Researcher: The target is an AraC effector-binding domain-containing protein from Actinomycetes.

Target sequence: MSYQVSIEQVQACRTAVVAATTSWAQFPALWGTLLGEVWASVRAAGAASGCRTVMLYHDDVPNVEVGVALREACPLTGRVVPSVLPAGLVATTVHRGPYAALAAAHQAVLDHCSAGGLRPAGPRWEIYGDHRDDPADLETEIYWLLSAPEDRGAVSAAAAMSNRSVT

Starting minibinder: MSNKERFEEFYKKYSGKFIVPPFIKEDKREEVLLKKWKKQGGNPEKVIKILEEEDKNLIDYFSGRR

In silico complex, binder last:
Amino acid sequence: MSYQVSIEQVQACRTAVVAATTSWAQFPALWGTLLGEVWASVRAAGAASGCRTVMLYHDDVPNVEVGVALREACPLTGRVVPSVLPAGLVATTVHRGPYAALAAAHQAVLDHCSAGGLRPAGPRWEIYGDHRDDPADLETEIYWLLSAPEDRGAVSAAAAMSNRSVT
Amino acid sequence: MSNKERFEEFYKKYSGKFIVPPFIKEDKREEVLLKKWKKQGGNPEKVIKILEEEDKNLIDYFSGRR
């Protein structure tokens, strides 16, 4: 499968999540419960319409955030908390196809970064498109946060918070 | 029991048991499951099998992570 990988500046995206530390062996059994809690909280706030499911992996443990991208801030309940998908420079692609093949999309992003001398910072995330009857038509956006190429301390939080349309 | 009532019982029992339908935007989940229900002639076992296959697709992805 061939992927077009882009380097983009993105804004922080507000989320509602449950954060967890887990293992790759345990996460599939945990995932559905966590997402269900998030949807219940966001629905109770009247904010569920138009939200997209997201998964943020902070590292390879993994420390994860399971939830939804919010269109607006809303009150949250239980262990559901506000969070963000990070602002910054990202390597990104769209996987068109079954979820079982998502690993190839992540590898294509990593290969692009390696070939271009770009260093992943650690965090990466997935934003899932609408359900499709044919798994070949599914779309999943893949993002990998990149380390700043020069001096990240001098660029400051303001640059990391830049609007995507302001470059 | 009507086909509509049978779907409503199916939805109440199963809509939270599968990973992939929760990926569907919350306000579209019932609509998507009803479409699958109608395509399968109101046969819950056939719909469950489809949903299990969709979940397996994602579970296989997570299981392949290292």

Modeller: All structures and outcomes here are computed predictions, untested by experiment.

Researcher: Would mutating the binder's Lys25 to Arg make it bind better or worse?

Modeller: Neither; the prediction is about the same, so Lys stays. Both positive side chains form a salt bridge from this loop to target Asp130. Arg also lies against target Cys51 and Arg52, while binder Pro22 loses touch with target Leu35.

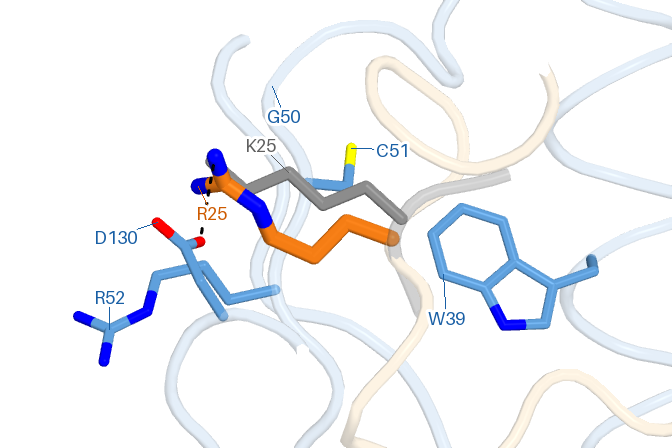
Lys25 to Arg, with the old side chain gray, the new one orange, and target residues including Cys51, Arg52 and Asp130 blue. Only one of the repeated predictions is pictured each time, with dashes for its possible hydrogen bonds; a bond that most other predictions lack is treated as absent in the text.

Researcher: Summarise the consequence of Arg65 to Lys.

Modeller: Reduced predicted binding. In binder helix 4, Arg65 rests on target Trp24, close to the similarly charged target Arg124. Lys keeps the charge but lacks the flat guanidinium group, which may suit an aromatic ring. The variant has no reliable pose to check that against.

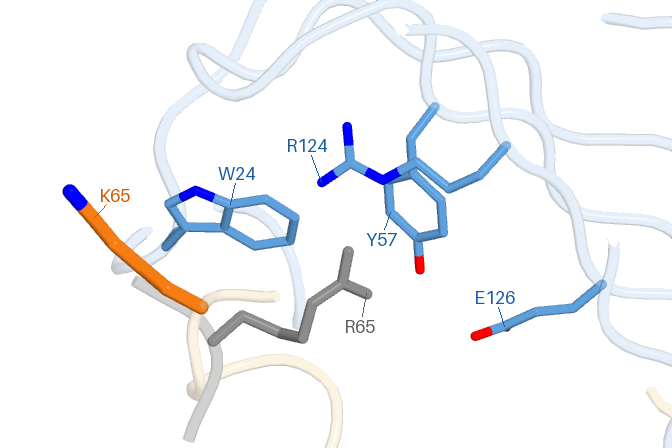
Arg65 to Lys, with target Trp24 and Arg124.

Researcher: Should I worry about Leu58 to Gln together with Arg65 to Lys?

Modeller: Yes, binding is predicted to worsen. Binder Leu58, in helix 4, touches target Tyr99, where a polar amide may fit poorly. But the variant's placement is uncertain, and Lys65 alone already does harm.

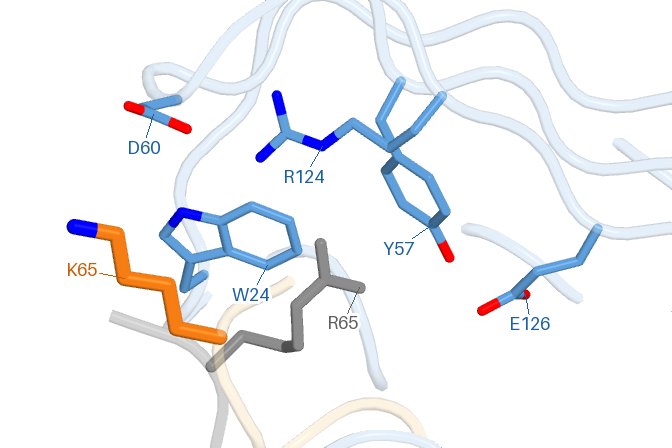
Arg65 to Lys, with target Trp24, Asp60 and Arg124.

Researcher: After Ile19 to Ala and Leu58 to Asn, how well does it bind?

Modeller: Less well than before, the model suggests. Binder Ile19, in helix 2, meets target Trp31, much as binder Leu58 meets target Tyr99. Shrinking one and making the other polar plausibly uncovers those rings, though no dependable structure emerges.

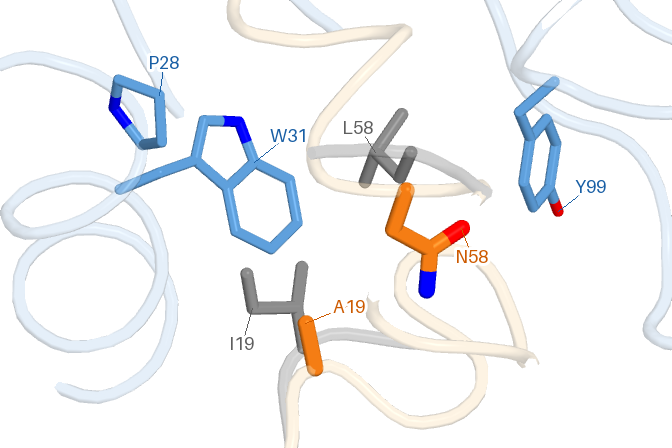
Ile19 to Ala and Leu58 to Asn, overlaid on the parent's pose, with target Trp31 and Tyr99.

Researcher: True or false: a variant with Asp27 to Glu and Asn57 to Ser binds about as well as the parent sequence?

Modeller: False; it is predicted to bind better and becomes the parent sequence. In binder helix 3, the longer Glu27 hydrogen-bonds to the backbone of target Gly50, where Asp reached target Ser49. In helix 4, the smaller Ser57 keeps a hydrogen bond to the target's Ala100 backbone but gives up Asn's packing and its bond to target Tyr99. Binder Pro22 and Phe23 also lose contacts, so the gain has no clear explanation, and neither mutation can take sole credit.

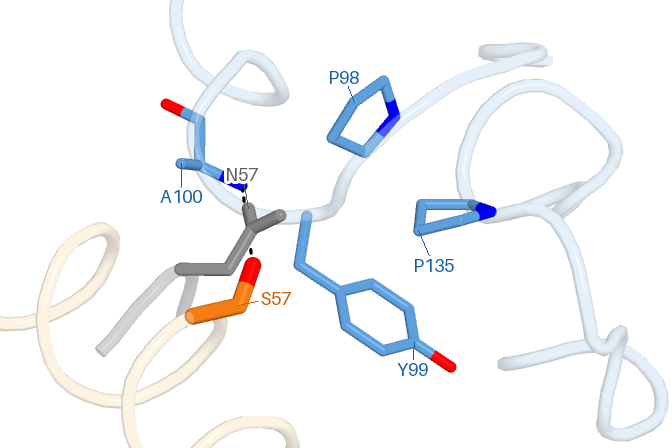
Asn57 to Ser, with target Tyr99 and Ala100.

Researcher: Would Phe62 to Arg with Arg65 to Asn bind better or worse than that parent?

Modeller: Far worse, by prediction. Binder Phe62, in helix 4, fills a hydrophobic patch that includes target Phe27, Pro28 and Trp31. Burying a charge there is probably costly, and Asn65 may lose target Trp24, but the variant cannot be placed reliably.

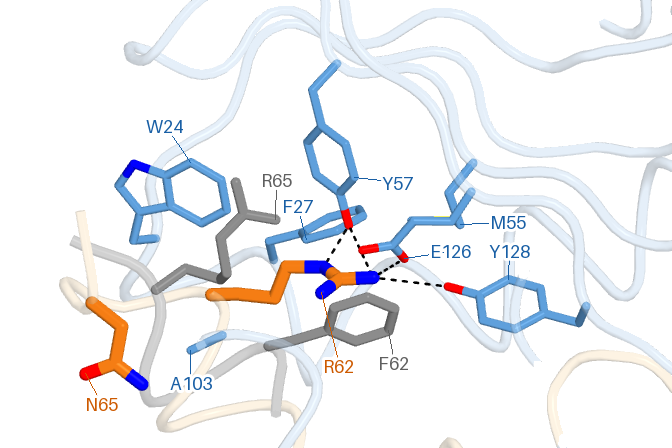
Phe62 to Arg and Arg65 to Asn, with target Trp24, Phe27 and Met55.

Researcher: Sum up the effect of Leu58 to Ile.

Modeller: Enhanced predicted binding, and the mutation is kept. Both isomers touch target Trp31 and Tyr99. Around them, binder Phe23 regains target Trp31 and binder Ser57 bonds to the target's Tyr99 backbone, while binder Phe62 leaves target Met55. Branching nearer the backbone may help the neighbours settle.

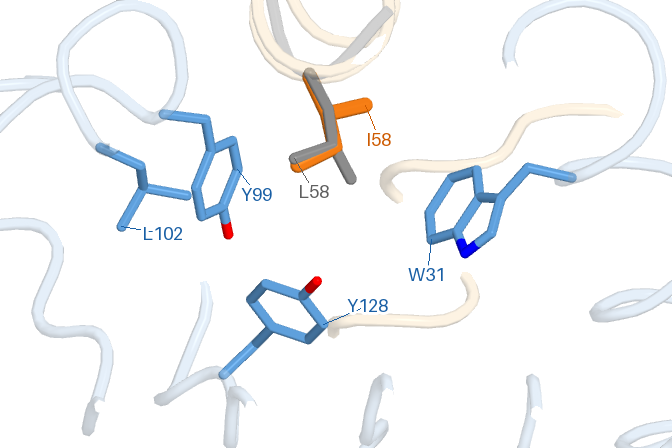
Leu58 to Ile, with target Trp31 and Tyr99.

Researcher: Should I worry about Phe23 to Ile with Val32 to Ala?

Modeller: No, binding is expected to improve, and both are carried forward. In binder helix 2, Ile23 retains contact with target Trp31, Tyr99 and Tyr128, and its backbone hydrogen-bonds to target Thr53, as binder Pro22's did before. Binder Val20 now reaches target Tyr99, perhaps because the smaller Ile lets the helix sit differently. Ala32, in helix 3, touches target His131 just as Val did. The two contributions cannot be separated.

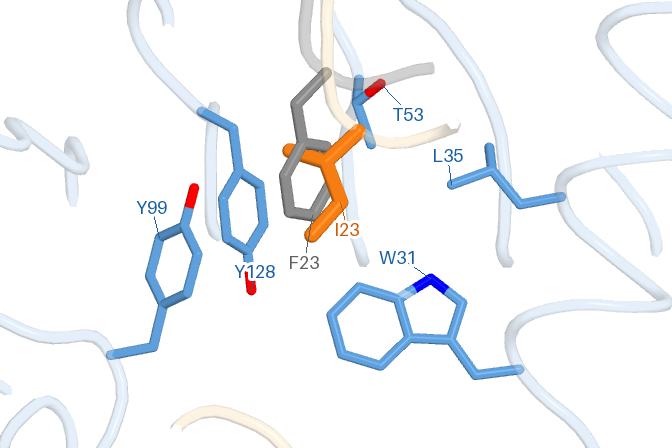
Phe23 to Ile, with target Trp31, Thr53, Tyr99 and Tyr128.

Researcher: After Glu27 to Asp and Ile58 to Leu, how well does it bind?

Modeller: Much less well, according to the model, which finds no trustworthy pose. Both mutations restore starting residues. The shorter Asp may miss target Gly50, and Leu may undo the earlier gain beside target Trp31 and Tyr99.

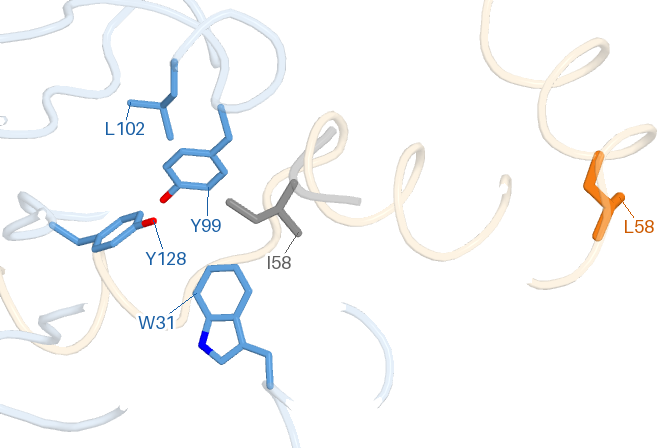
Ile58 to Leu, overlaid on the parent's pose, with target Trp31 and Tyr99.

Researcher: True or false: Lys39 to Tyr with Arg66 to Lys leaves binding about equal?

Modeller: False; predicted binding is far worse. Tyr cannot keep the salt bridge from binder Lys39, in helix 3, to target Asp133. The binder's terminal Arg66 only grazes target Trp24, so the bridge seems the likelier cause, though the variant's geometry is unresolved.

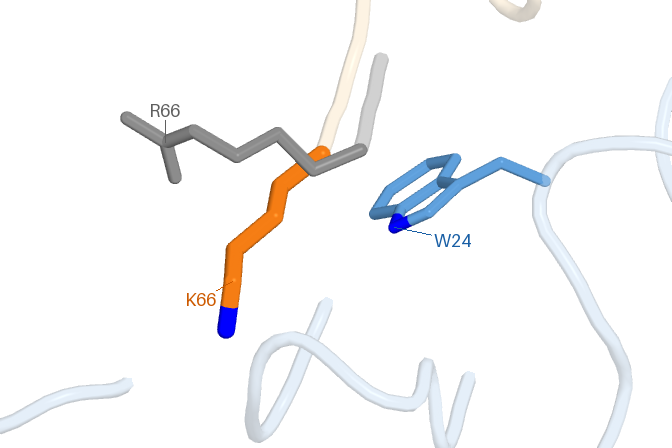
Arg66 to Lys, with target Trp24.

Researcher: Would Lys25 to Glu with Phe62 to Ala bind better or worse?

Modeller: Far worse in the prediction, with no settled pose. Glu25 would put a negative charge by target Asp130, and Ala62 removes the ring lying against target Trp24, Phe27, Pro28, Trp31 and Tyr57. Either could be responsible.

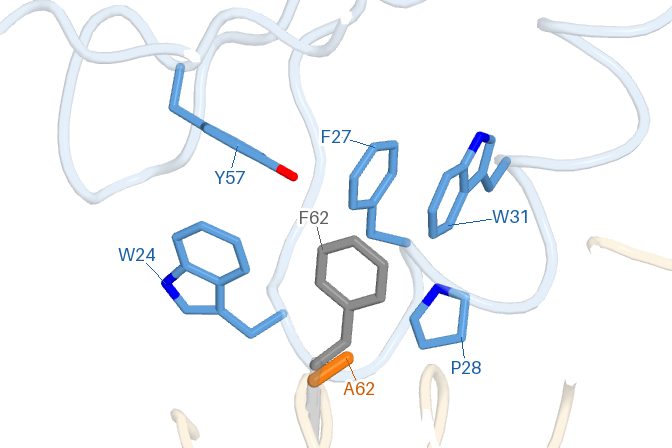
Phe62 to Ala, overlaid on the parent's pose, with target Trp24, Phe27, Pro28 and Trp31.

Researcher: Summarise what Lys25 to Arg does in the current parent sequence.

Modeller: Greatly reduced predicted binding. Arg keeps the bridge to target Asp130 and touches target Trp39, but binder Val20 and Ser57 both lose their hold on target Tyr99. Those contacts arose along the way, which may be why a once neutral swap now hurts.

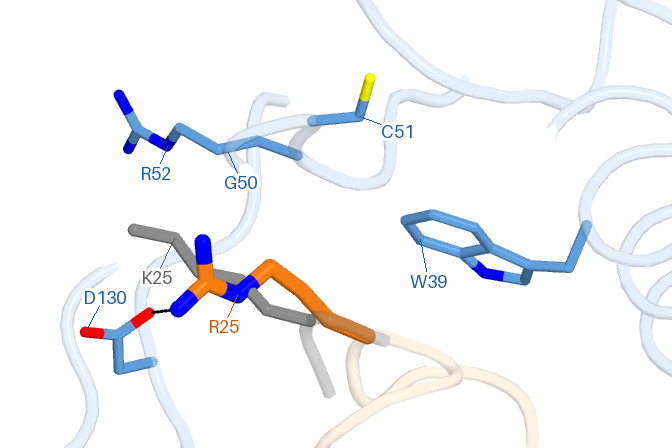
Lys25 to Arg, with target Trp39 and Asp130.

Researcher: Is Arg65 to Glu cause for worry?

Modeller: Yes, binding is predicted to fall sharply. Reversing the charge near target Arg124 looks attractive, and Glu still touches target Trp24. However, binder Phe62 loses target Trp24 and Tyr57. Arg may help organise this aromatic corner, outweighing any repulsion.

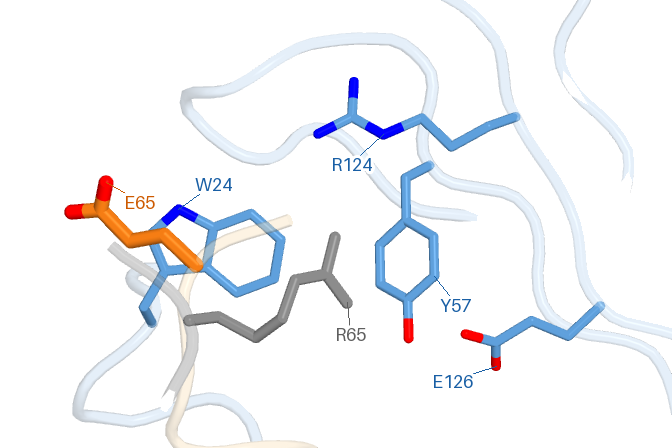
Arg65 to Glu, with target Trp24, Tyr57, Arg124 and Glu126.

Researcher: After Lys35 to Glu and Ser57 to Tyr, how well does it bind?

Modeller: Much less well, the model suggests. Binder Lys35, in helix 3, pairs with target Asp133, which Glu would repel. Bulky Tyr may also crowd the target backbone at Tyr99 and Ala100, where Ser57 hydrogen-bonds. Without a credible pose, both remain inferences.

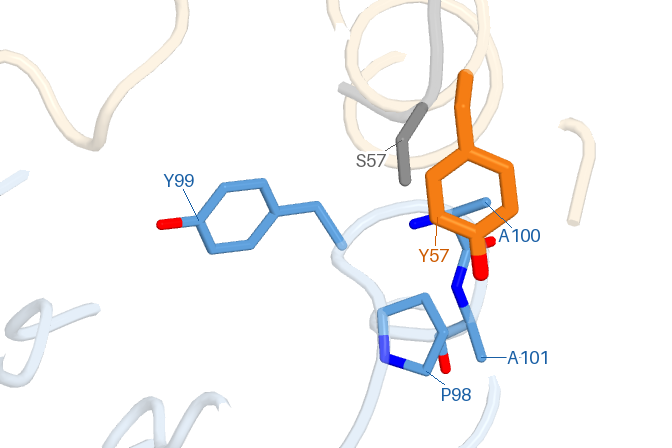
Ser57 to Tyr, overlaid on the parent's pose, with target Tyr99 and Ala100.

Researcher: True or false: the Arg65 to Met variant and the parent sequence bind about equally?

Modeller: False; the variant is predicted to bind worse. Met removes the like charge and lies against target Trp24 and Tyr57, but binder Phe62 again loses both. Hydrophobic contact alone apparently cannot replace Arg.

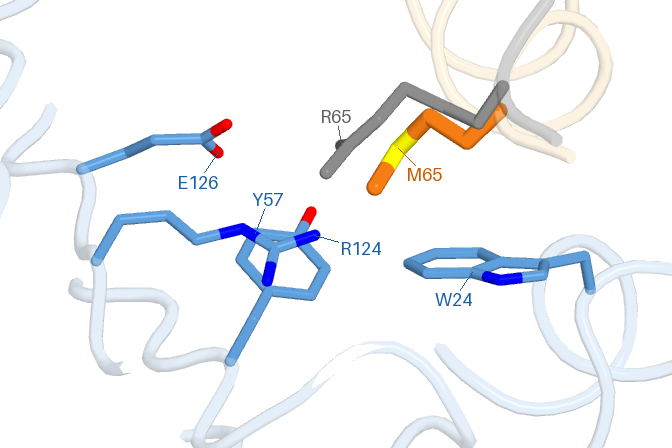
Arg65 to Met, with target Trp24 and Tyr57.

Researcher: Would Ile23 to Gln with Arg65 to Val bind better or worse?

Modeller: Far worse, as modelled. Gln would bring a polar group among target Trp31, Tyr99 and Tyr128, and Val may be too short for target Trp24. The pose is uncertain, as is each mutation's share.

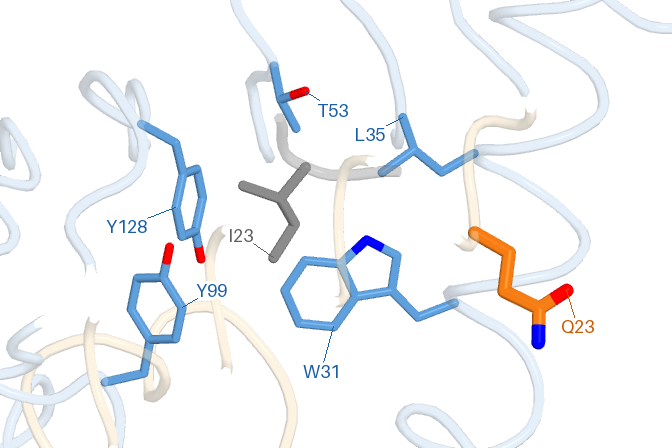
Ile23 to Gln, overlaid on the parent's pose, with target Trp31, Tyr99 and Tyr128.

Researcher: Sum up the effect of Pro22 to Leu.

Modeller: Enhanced predicted binding, giving a new parent sequence. In binder helix 2, Leu keeps Pro's contact with target Leu35 and the backbone hydrogen bond to target Trp39. It adds packing against target Gly32, Gly36 and Trp39. Glycines leave open space on a helix face, which the larger side chain probably fills.

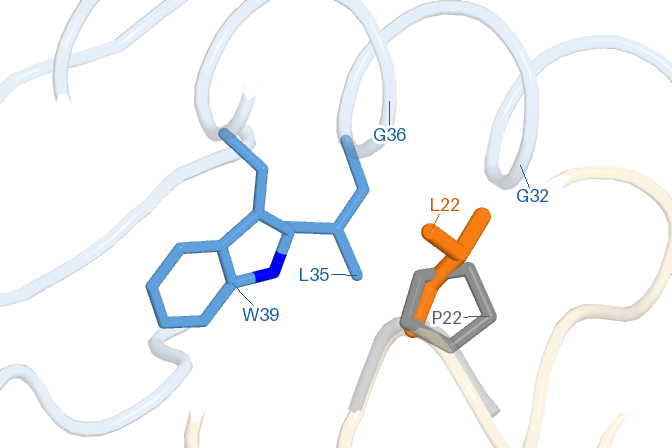
Pro22 to Leu, with target Gly32, Leu35, Gly36 and Trp39.

Researcher: Should I worry about Lys25 to Arg with Ile58 to Leu?

Modeller: Yes, binding is predicted to worsen. Arg25 keeps target Asp130 and adds target Cys51, while Leu58 keeps target Tyr99 and adds target Trp31. These contacts don't explain the decline, although it agrees with earlier preferences for Lys and Ile.

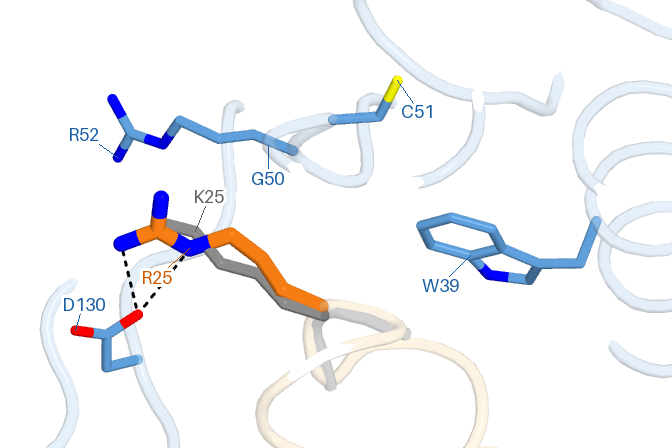
Lys25 to Arg, with target Cys51 and Asp130.

Researcher: After Ile23 to Leu and Ser57 to Asp, how well does it bind?

Modeller: Less well than before, by prediction. Leu23 has the same packing partners, but the backbone bond to target Thr53 shifts to binder Leu22. Asp57 keeps Ser's hydrogen bonds and adds packing along target Pro98 to Ala100. Meanwhile, binder Lys25 loses its bridge to target Asp130, which may be the cost.

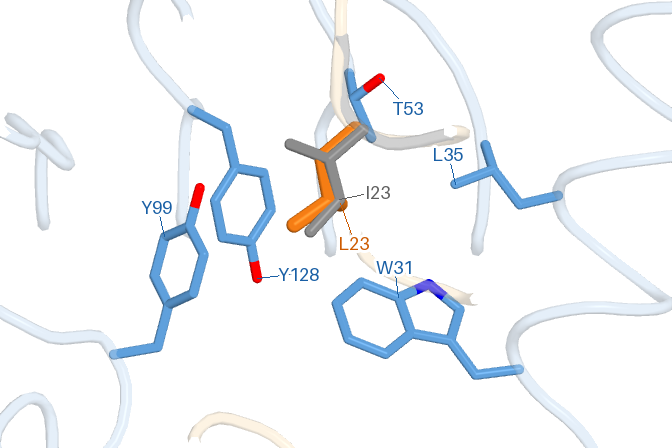
Ile23 to Leu, with target Trp31, Thr53, Tyr99 and Tyr128.

Researcher: Which design is best overall?

Modeller: The one carrying Pro22 to Leu, Phe23 to Ile, Asp27 to Glu, Val32 to Ala, Asn57 to Ser and Leu58 to Ile. It is predicted to bind far better than the start, with a confidently modelled interface.

Final sequence: MSNKERFEEFYKKYSGKFIVPLIIKEEKREEALLKKWKKQGGNPEKVIKILEEEDKSIIDYFSGRR

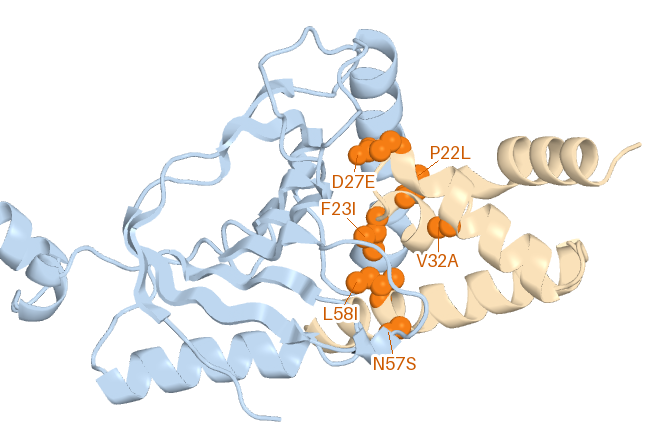
The final complex, with the target pale blue, the binder pale orange and side chains that differ from the start as orange spheres.

Researcher: What does this target want from a binder?

Modeller: The predictions favor well-shaped hydrophobic side chains on its aromatic surface. On the binder, that means Leu22 over the target's helical glycines, Ile23 among target Trp31, Tyr99 and Tyr128, Ile58 on target Tyr99, and Phe62 against target Phe27, Pro28 and Trp31. Binder Ile19, Val20 and Tyr61 extend this surface, though the last two were never varied.

Around it, they favor binder Lys25, Lys35 and possibly Lys39 facing target Asp130 and Asp133, binder Glu27 and a small Ser57 bonding to target backbone, and binder Arg65 on target Trp24 despite the nearby positive charge.

They disfavor polar residues in the hydrophobic patches, reversed charges at the salt bridges, bulk at binder position 57, and every replacement tried for Arg65. The evidence is most direct for binder positions 22, 25, 58 and 65, which were mutated alone. Even there, added contacts don't guarantee better predicted binding, and a conservative swap can depend on the rest of the sequence.